Target, a C4-type zinc ribbon domain-containing protein from a Cloacimonadota bacterium: MDKQLELLIMLHDLDLLLKEINNEKKAGFEVTEHKEELRKAKEKVIKGLEPTFLKRYEKLIDRYPRAVAPVIDGICYGCFVTLPTSFVVRKNKNEEVTICPYCGRFIYWFED
Starting binder, a nanobody: QVQLQESGGGLVQAGGSLRLSCAASGTTVSDKISGWYRQAPGKEREFVATILDDGSTLYADSVKGRFTISRDNAKNTVYLQMNSLKPEDTAVYYCAVNDLDYRSGSRPKLYWGQGTQVTVSS

Here is the predicted structure of the unmutated complex.
């Protein structure tokens, strides 16, 4: 898997975890002691990202609940539209950062 | 109601150029993702080009270097400049606009035009 794609998936997972912690705090639960460790991990991931990918990621997560989405059975699970055949039959899946042509999210394939 | 109207198709000799237009009404193109797709007889619809909301572009390998997607926000129109046309570029070309603003409470919608025929003769 491409290293930039790995970092985008990791960044997205960390952001979702941080959102879950903040939602628990809004519901009256105390902030967990692991929040600072998650923030440190996020900072490390961001340092490894190309600025153009980070800028697009930030725009996506500000607009949508999900900035990075799996492709399953040829469908982008960010926008739920069937991708063009050229994307589905790729031989270099997950070997470069790939963007859904419909919704602009970062996409990745599950290995078979 | 969102409507997309393609124009600029026609018959052209191989090596020639055409400029396709997609005029949008009922939505704006300036903050959305727009694209061009094509379908030849007996084939599946294929990706040609996309212009993202930030203005960056994506192209199919088969058209890279020959085709250019662009957007004119004042005219609410998306363009496809097609140069060095080949017979294999013959198809109906469709414009698509993605209205995926979940924050407005609207369901995500992908709108399509009716298509414009491009025929490239040898």
């Amino acid at each position: 898997m491409d290293k930039q794609l790995e970092l985008l998936i990791m960044l997205h997972d960390l952001d979702l975890l941080l959102k879950e912690i903040n939602n628990e705090k809004k519901a009256g639960f105390e902030v967990t002691e692991h929040k600072e460790e998650l923030r440190k991990a996020k900072e490390k991931v961001i340092k490894g990202l190309e600025p153009t990918f980070l800028k697009r990621y930030e725009k996506l997560i500000d607009r949508y609940p999900r900035a990075v989405a799996p492709v399953i059975d040829g469908i982008c699970y960010g926008c739920f539209v069937t991708l063009p055949t050229s994307f589905v039959v790729r031989k270099n899946k997950n070997e470069e950062v790939t963007i859904c042509p419909y919704c602009g999210r970062f996409i990745y394939w599950f290995e078979d | 109601q969102v409507q997309l109207q393609e124009s600029g198709g026609g018959l052209v000799q191989a090596g020639g150029s055409l400029r396709l237009s997609c005029a949008a009404s009922g939505t704006t193109v300036s903050d959305k993702i727009s694209g061009w797709y094509r379908q030849a007889p007996g084939k599946e619809r294929e990706f040609v080009a996309t212009i993202l909301d930030d203005g960056s572009t994506l192209y199919a390998d088969s058209v890279k270097g020959r085709f250019t997607i662009s957007r004119d926000n004042a005219k609410n129109t998306v363009y496809l400049q097609m140069n060095s046309l080949k017979p294999e570029d013959t198809a109906v070309y469709y414009c698509a606009v993605n209205d995926l603003d979940y924050r407005s409470g609207s369901r995500p919608k992908l709108y399509w035009g009716q298509g414009t025929q491009v025929t490239v003769s040898s």

Proteins of this type typically use four cysteines to hold a zinc ion. The site pairs two surfaces: a helix carrying positive charge (R56, K59, R63), and ribbon loops offering greasy and aromatic contacts (Y64, C79, F80, I99, P101, Y102, C103), with R105 nearby. The starting nanobody sets D53 and D54, in CDR2, against the helix's charges. From CDR3, its N98 hydrogen-bonds to the backbone of the target's Y102, and L100 packs on Y64 and C103.

Every structure and every effect on binding here is a model's reasoned guess, not a measurement. Binder residues are numbered straight along the chain. Each variant is compared with the running best, the best design so far.

True or false: relative to the starting design, T50I + Y102F would favor binding to the target. T50, in CDR2, hydrogen-bonds to the backbone of P101 and packs on it; the binder's Y102, in CDR3, packs on the target's Y64.

Result: False; it is predicted to disfavor binding by a wide margin, so the start remains the running best. I50 still packs on P101 and F102 on Y64, but the hydrogen bond from position 50 is gone. Isoleucine has no polar group to make it, which probably hurts, though the variant doesn't separate the two mutations.

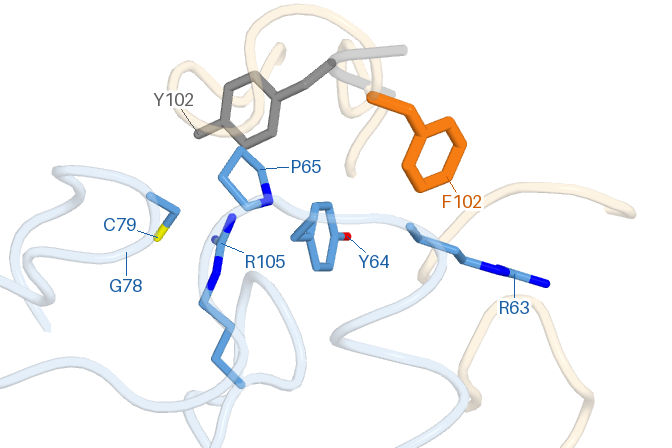
Y102F, with the old side chain in gray, the new one in orange and target residues including R63, Y64 and R105 in blue. Throughout, dashed lines are the polar contacts of just the one model drawn; the discussion ignores those that don't recur across predictions.

Is the N98Y variant worth synthesizing if my goal is tighter predicted binding? N98 sits in CDR3, with its hydrogen bond to the backbone of Y102 and some packing on that residue.

Result: No, it is predicted to bind far worse, and the running best stays. The model can't place Y98 with confidence, so there are no reliable new contacts to explain the drop. Losing asparagine's hydrogen bond may contribute.

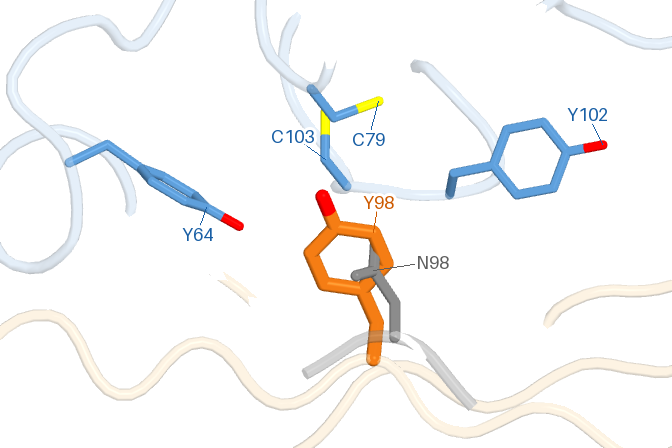
N98Y beside the target's Y64, C79, Y102 and C103.

In terms of binding, is K32N + N98Y + L100G an improvement or a regression over the running best? K32, in CDR1, has no steady contact. N98 holds the backbone of Y102, and L100 packs on Y64 and C103.

Result: An improvement, by prediction, and the new running best. N32 hydrogen-bonds to R63, Y98 packs on C79, Y102 and C103, and G100 only grazes R63 and Y64. Perhaps the small glycine leaves room for the large tyrosine ring, but no variant isolates that or the effect of N32.

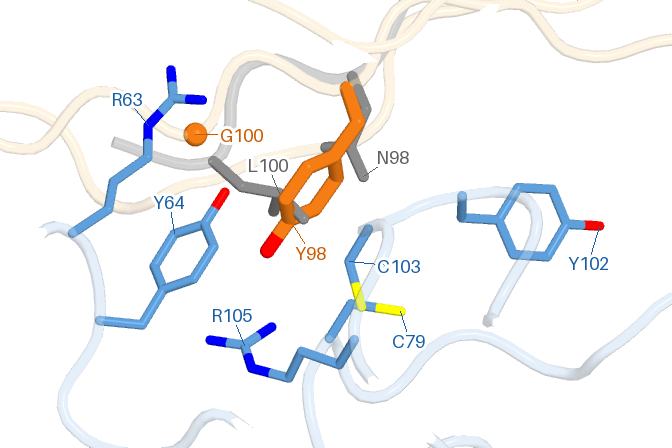
N98Y and L100G near the target's Y64, C79, Y102 and C103.

If you have time, could you check for me whether L52Q + Y98V + L110W gives the target a stronger partner than the running best? L52, in CDR2, packs on I99; Y98 covers C79, Y102 and C103; L110, late in CDR3, packs on V81 and Y102.

Result: No, a much weaker one, according to the model; the running best stays. None of the three new side chains has a trustworthy position, so contacts can't explain the loss. One plausible factor is that valine lacks tyrosine's broad aromatic ring.

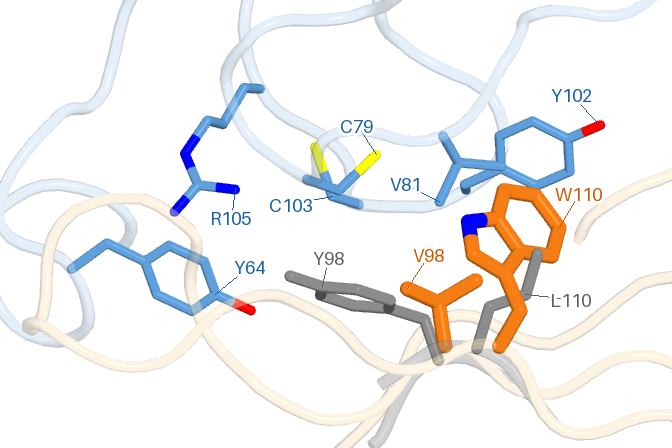
Y98V and L110W, with the variant laid onto the earlier design's pose, near C79, V81, Y102 and C103.

True or false: relative to the running best, D101E would favor binding to the target. D101 is in CDR3 and just brushes R63.

Result: True, by prediction, and E101 is carried forward. It forms a salt bridge with R63, while D53 gives up its own bridge to that arginine. P108 also gains packing on Y64. Glutamate keeps the negative charge on a longer side chain, which likely helps it reach R63.

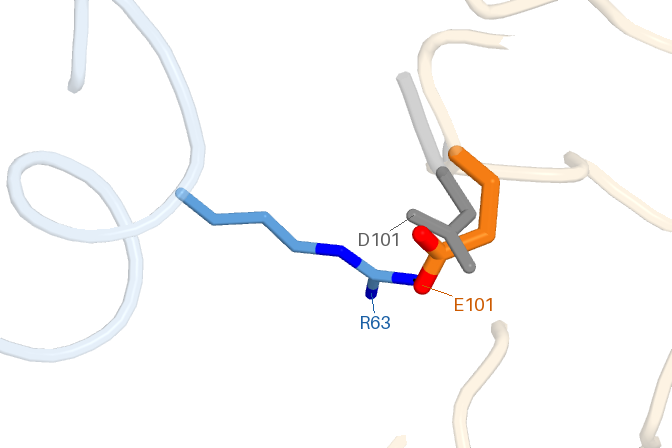
D101E facing the target's R63.

Is the Y98N variant worth synthesizing if my goal is tighter predicted binding? Y98 now packs on Y64, C79, Y102 and C103.

Result: No, it is predicted to bind worse, so Y98 stays in the running best. N98 recovers a hydrogen bond to the backbone of Y102 but packs on that residue alone, and E101 loses its salt bridge with R63. The smaller, non-aromatic side chain likely covers too little of the ribbon.

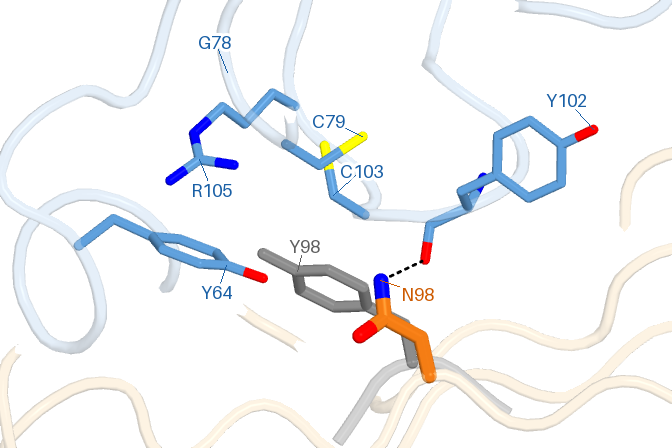
Y98N among the target's Y64, C79, Y102 and C103.

In terms of binding, is the D31N variant an improvement or a regression over the running best? D31, in CDR1, hydrogen-bonds to R63 through its backbone, not its side chain.

Result: Neither; it is expected to perform on par, and the running best is unchanged. N31 makes the same backbone hydrogen bond. That probably explains the tolerance: the mutation removes a charge but leaves the contact intact.

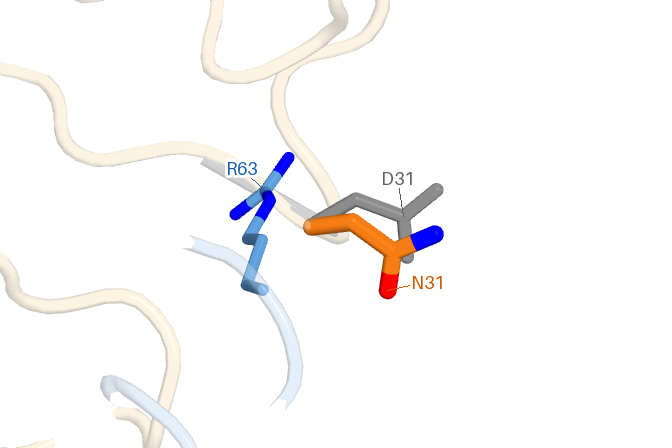
D31N beside the target's R63.

If you have time, could you check for me whether Y98S gives the target a stronger partner than the running best? The mutation replaces the same CDR3 tyrosine, which spans Y64, C79, Y102 and C103.

Result: No, a far weaker one is predicted, and Y98 stays. S98 hydrogen-bonds to the backbone of Y102 but loses all the packing. The contacts that D31, N32 and E101 make with R63 disappear too. Serine is probably too small to replace the aromatic surface.

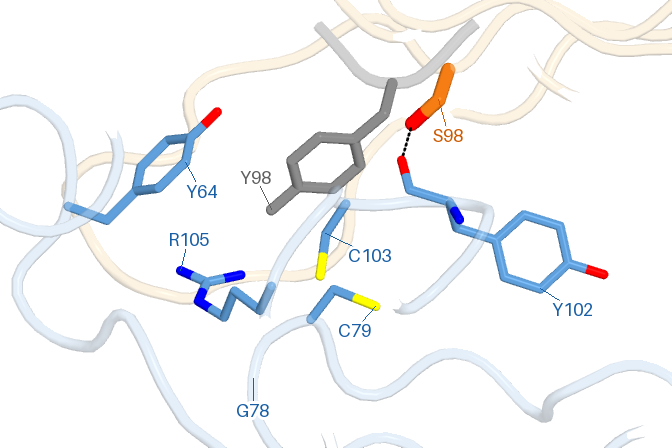
Y98S near the target's Y64, C79, Y102 and C103.

True or false: relative to the running best, N32K + Y98R + Y102M would favor binding to the target. N32 hydrogen-bonds to R63, Y98 covers the ribbon, and the binder's Y102 packs on Y64.

Result: False; it is predicted to disfavor binding strongly, and the running best stays. K32 finds no steady contact, M102 makes only glancing ones, and R98 packs on C103 alone. R98 also sits close to R105, where like charges would be expected to repel. The three mutations can't be ranked by blame.

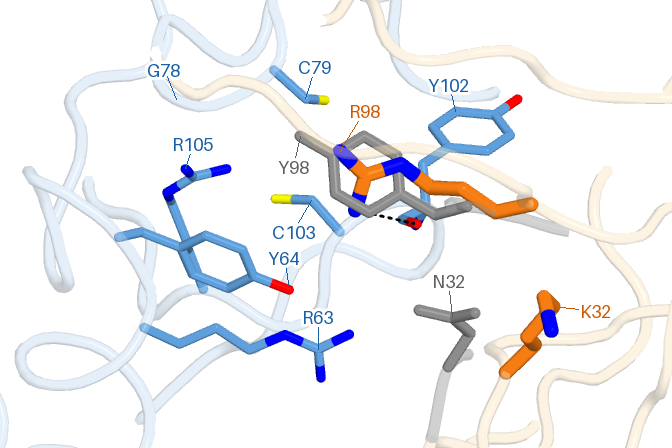
Y98R and N32K near the target's R63, Y64, C103 and R105.

Is the I33E + D53E + Y98F variant worth synthesizing if my goal is tighter predicted binding? I33, in CDR1, packs on C103; D53 forms salt bridges with R56 and K59; Y98 packs across the ribbon.

Result: No, it is predicted to bind far worse, and the running best stays. The new side chains have no dependable placement, so the cause is unclear. Putting a charged glutamate where greasy isoleucine packed is one likely problem.

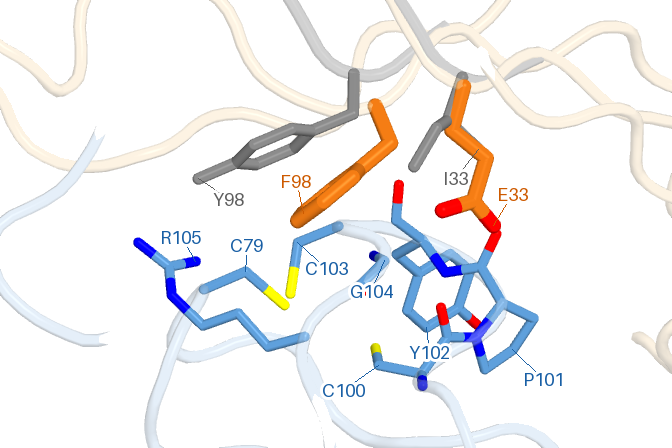
Y98F and I33E, with the variant laid onto the earlier design's pose, near C79, Y102, C103 and R105.

In terms of binding, is L58M + Y98Q + G100S an improvement or a regression over the running best? L58, in CDR2, lightly touches I99; Y98 packs on four ribbon residues; G100 skims R63 and Y64.

Result: A regression, and a large one by prediction; the running best stays. M58 gains packing on I99 and P101, but Q98 keeps only a hydrogen bond to the backbone of Y102, and S100 just touches R63. D31 and N32 also lose their hydrogen bonds to R63. Glutamine's lack of an aromatic ring is a likely contributor.

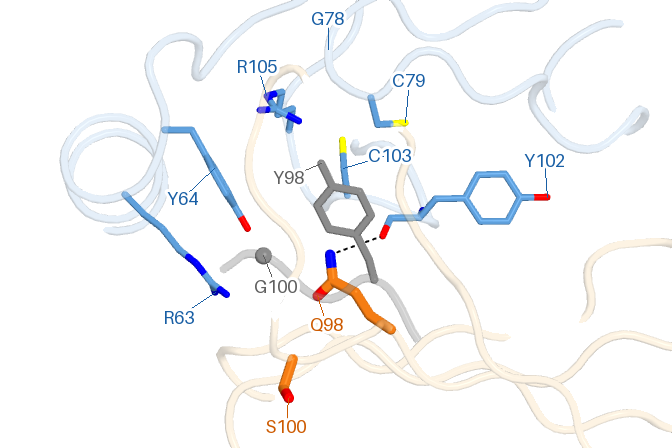
Y98Q and G100S near the target's R63, Y64, C79 and Y102.

If you have time, could you check for me whether I33L + D53Q + G100P gives the target a stronger partner than the running best? I33 packs on C103, D53 pairs with R56 and K59, and G100 makes only light contact.

Result: No, a much weaker one, the model suggests, and the running best stays. The whole binding pose shifts: L33 moves to C79 and F80, Q53 to P65, and P100 to the edge of R66. Neutral glutamine can't form D53's salt bridges, a probable cost, but the mutations aren't separated.

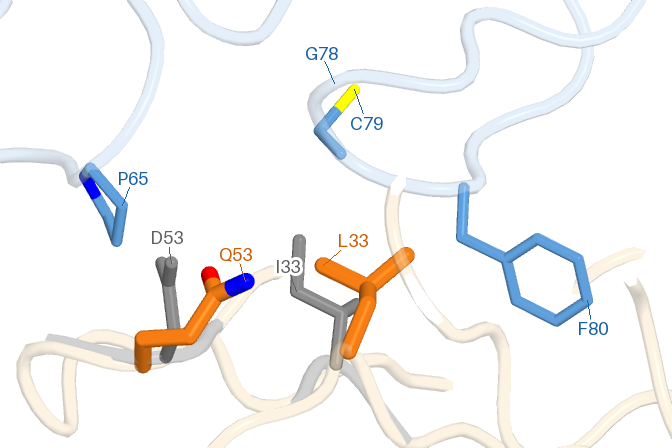
I33L and D53Q, with the old binder laid onto the new pose, near P65, C79 and F80.

True or false: relative to the running best, D31E + L52A + Y102R would favor binding to the target. D31 offers its backbone to R63, L52 packs on I99, and the binder's Y102 packs on Y64.

Result: False; it is predicted to disfavor binding severely, and the running best stays. No new side chain is placed reliably, so the contacts don't explain the result. Alanine's smaller greasy surface at position 52 may be part of it.

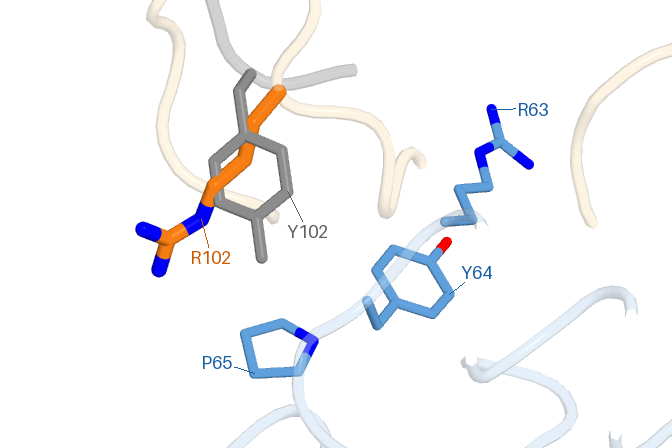
Y102R, with the variant laid onto the earlier design's pose, near the target's R63, Y64 and P65.

Is the T50S variant worth synthesizing if my goal is tighter predicted binding? T50 hydrogen-bonds to the backbone of P101 and packs on its surface.

Result: Probably not; predicted binding looks unchanged, and T50 stays in the running best. S50 keeps the hydrogen bond but not the packing. Both residues carry a hydroxyl group, which is likely why the swap is tolerated.

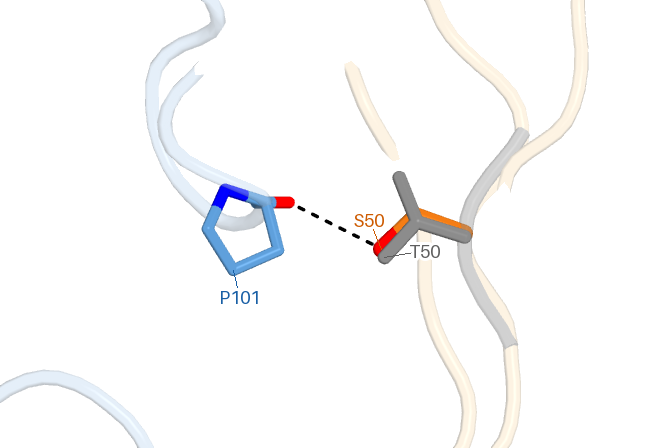
T50S at the target's P101.

In terms of binding, is N32R + T50Y + R107K an improvement or a regression over the running best? N32 hydrogen-bonds to R63, T50 holds P101, and R107, in CDR3, packs on F80.

Result: A regression, again predicted to be large, and the running best stays. The model settles on no confident position for any of the replacements. Placing a positive arginine near R63 may cause repulsion, but the contacts can't confirm it.

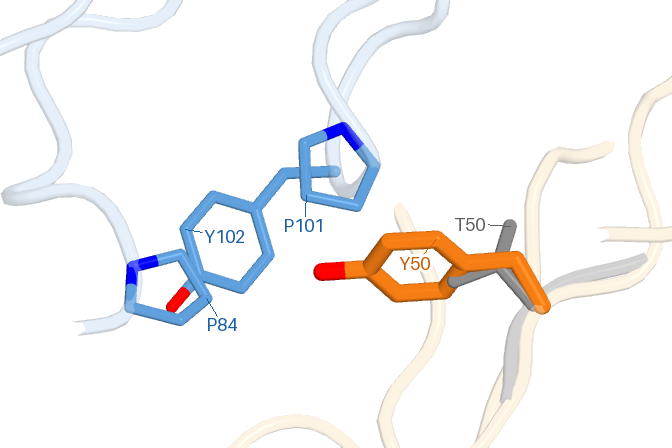
T50Y, with the variant laid onto the earlier design's pose, near P84, P101 and Y102.

If you have time, could you check for me whether I33V + L52F gives the target a stronger partner than the running best? I33 packs on C103, and L52 packs on I99.

Result: Yes, a stronger partner is predicted, and both mutations are carried forward. V33 packs on Y102 as well as C103, and F52 on G104 as well as I99. S56 gains a hydrogen bond to R56 while D53 loses its salt bridge there. The larger aromatic surface at 52 plausibly helps, though the pair was never split.

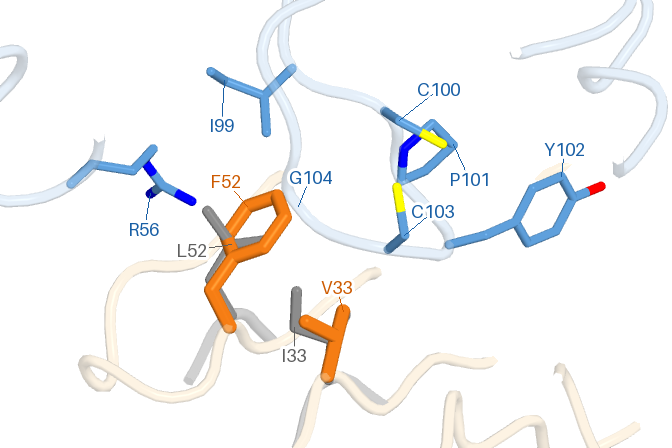
I33V and L52F near the target's I99, Y102, C103 and G104.

True or false: relative to the running best, D31W + S56G would favor binding to the target. D31 makes its backbone hydrogen bond to R63, and S56, in CDR2, hydrogen-bonds to R56.

Result: False; it is predicted to disfavor binding by a wide margin, and the running best stays. The pose shifts, neither new residue finds a steady contact, and P108 leaves Y64. Glycine has no side chain to replace serine's hydrogen bond, a likely loss, but the share due to W31 is unknown.

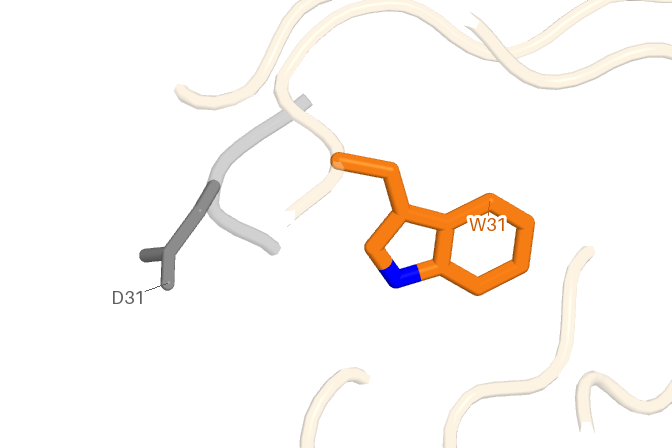
D31W, with the old binder laid onto the new pose and no target residue close enough to be drawn.

The overall best is therefore the I33V + L52F variant, which also carries K32N, N98Y, L100G and D101E. It is predicted to bind far better than the start.

Final binder: QVQLQESGGGLVQAGGSLRLSCAASGTTVSDNVSGWYRQAPGKEREFVATIFDDGSTLYADSVKGRFTISRDNAKNTVYLQMNSLKPEDTAVYYCAVYDGEYRSGSRPKLYWGQGTQVTVSS

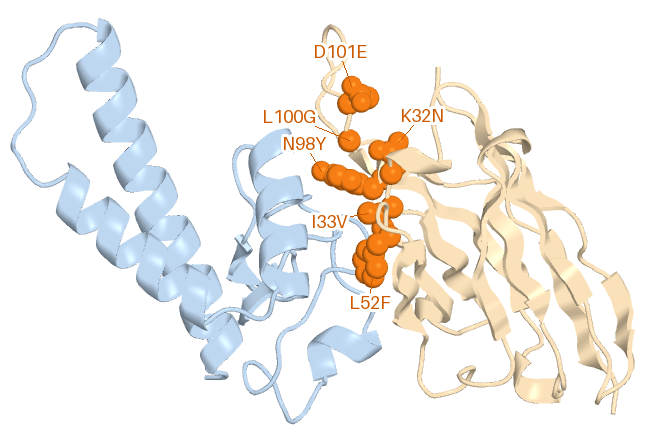
The whole final complex, with the target in pale blue, the binder in pale orange and side chains that differ from the start as orange spheres.

What does this target want from a binder? The predictions favor a broad aromatic side chain at position 98, packed on Y64, C79, Y102 and C103. Once N32 and G100 are in place, N98 and S98 each do worse on their own. But tyrosine alone failed in the starting design, so its surroundings matter.

Against the positive helix, the predictions favor acids that reach their partners: E101 for R63, D53 for K59 and D54 for R56. Only the gain from E101 is isolated. N32 suits R63 as a neutral hydrogen-bonding partner, and the variants with lysine or arginine there fared badly, always alongside other mutations.

At position 50, a small hydroxyl side chain is the safe choice: threonine and serine look equivalent. At 33 and 52, valine with phenylalanine is favored as a pair. Position 31 tolerates asparagine, since its contact comes from the backbone.

What to avoid, with less certainty because these mutations came in groups: extra positive charge facing R63 or R105, a charged residue at 33, polar or very small side chains at 52, and replacements for G100.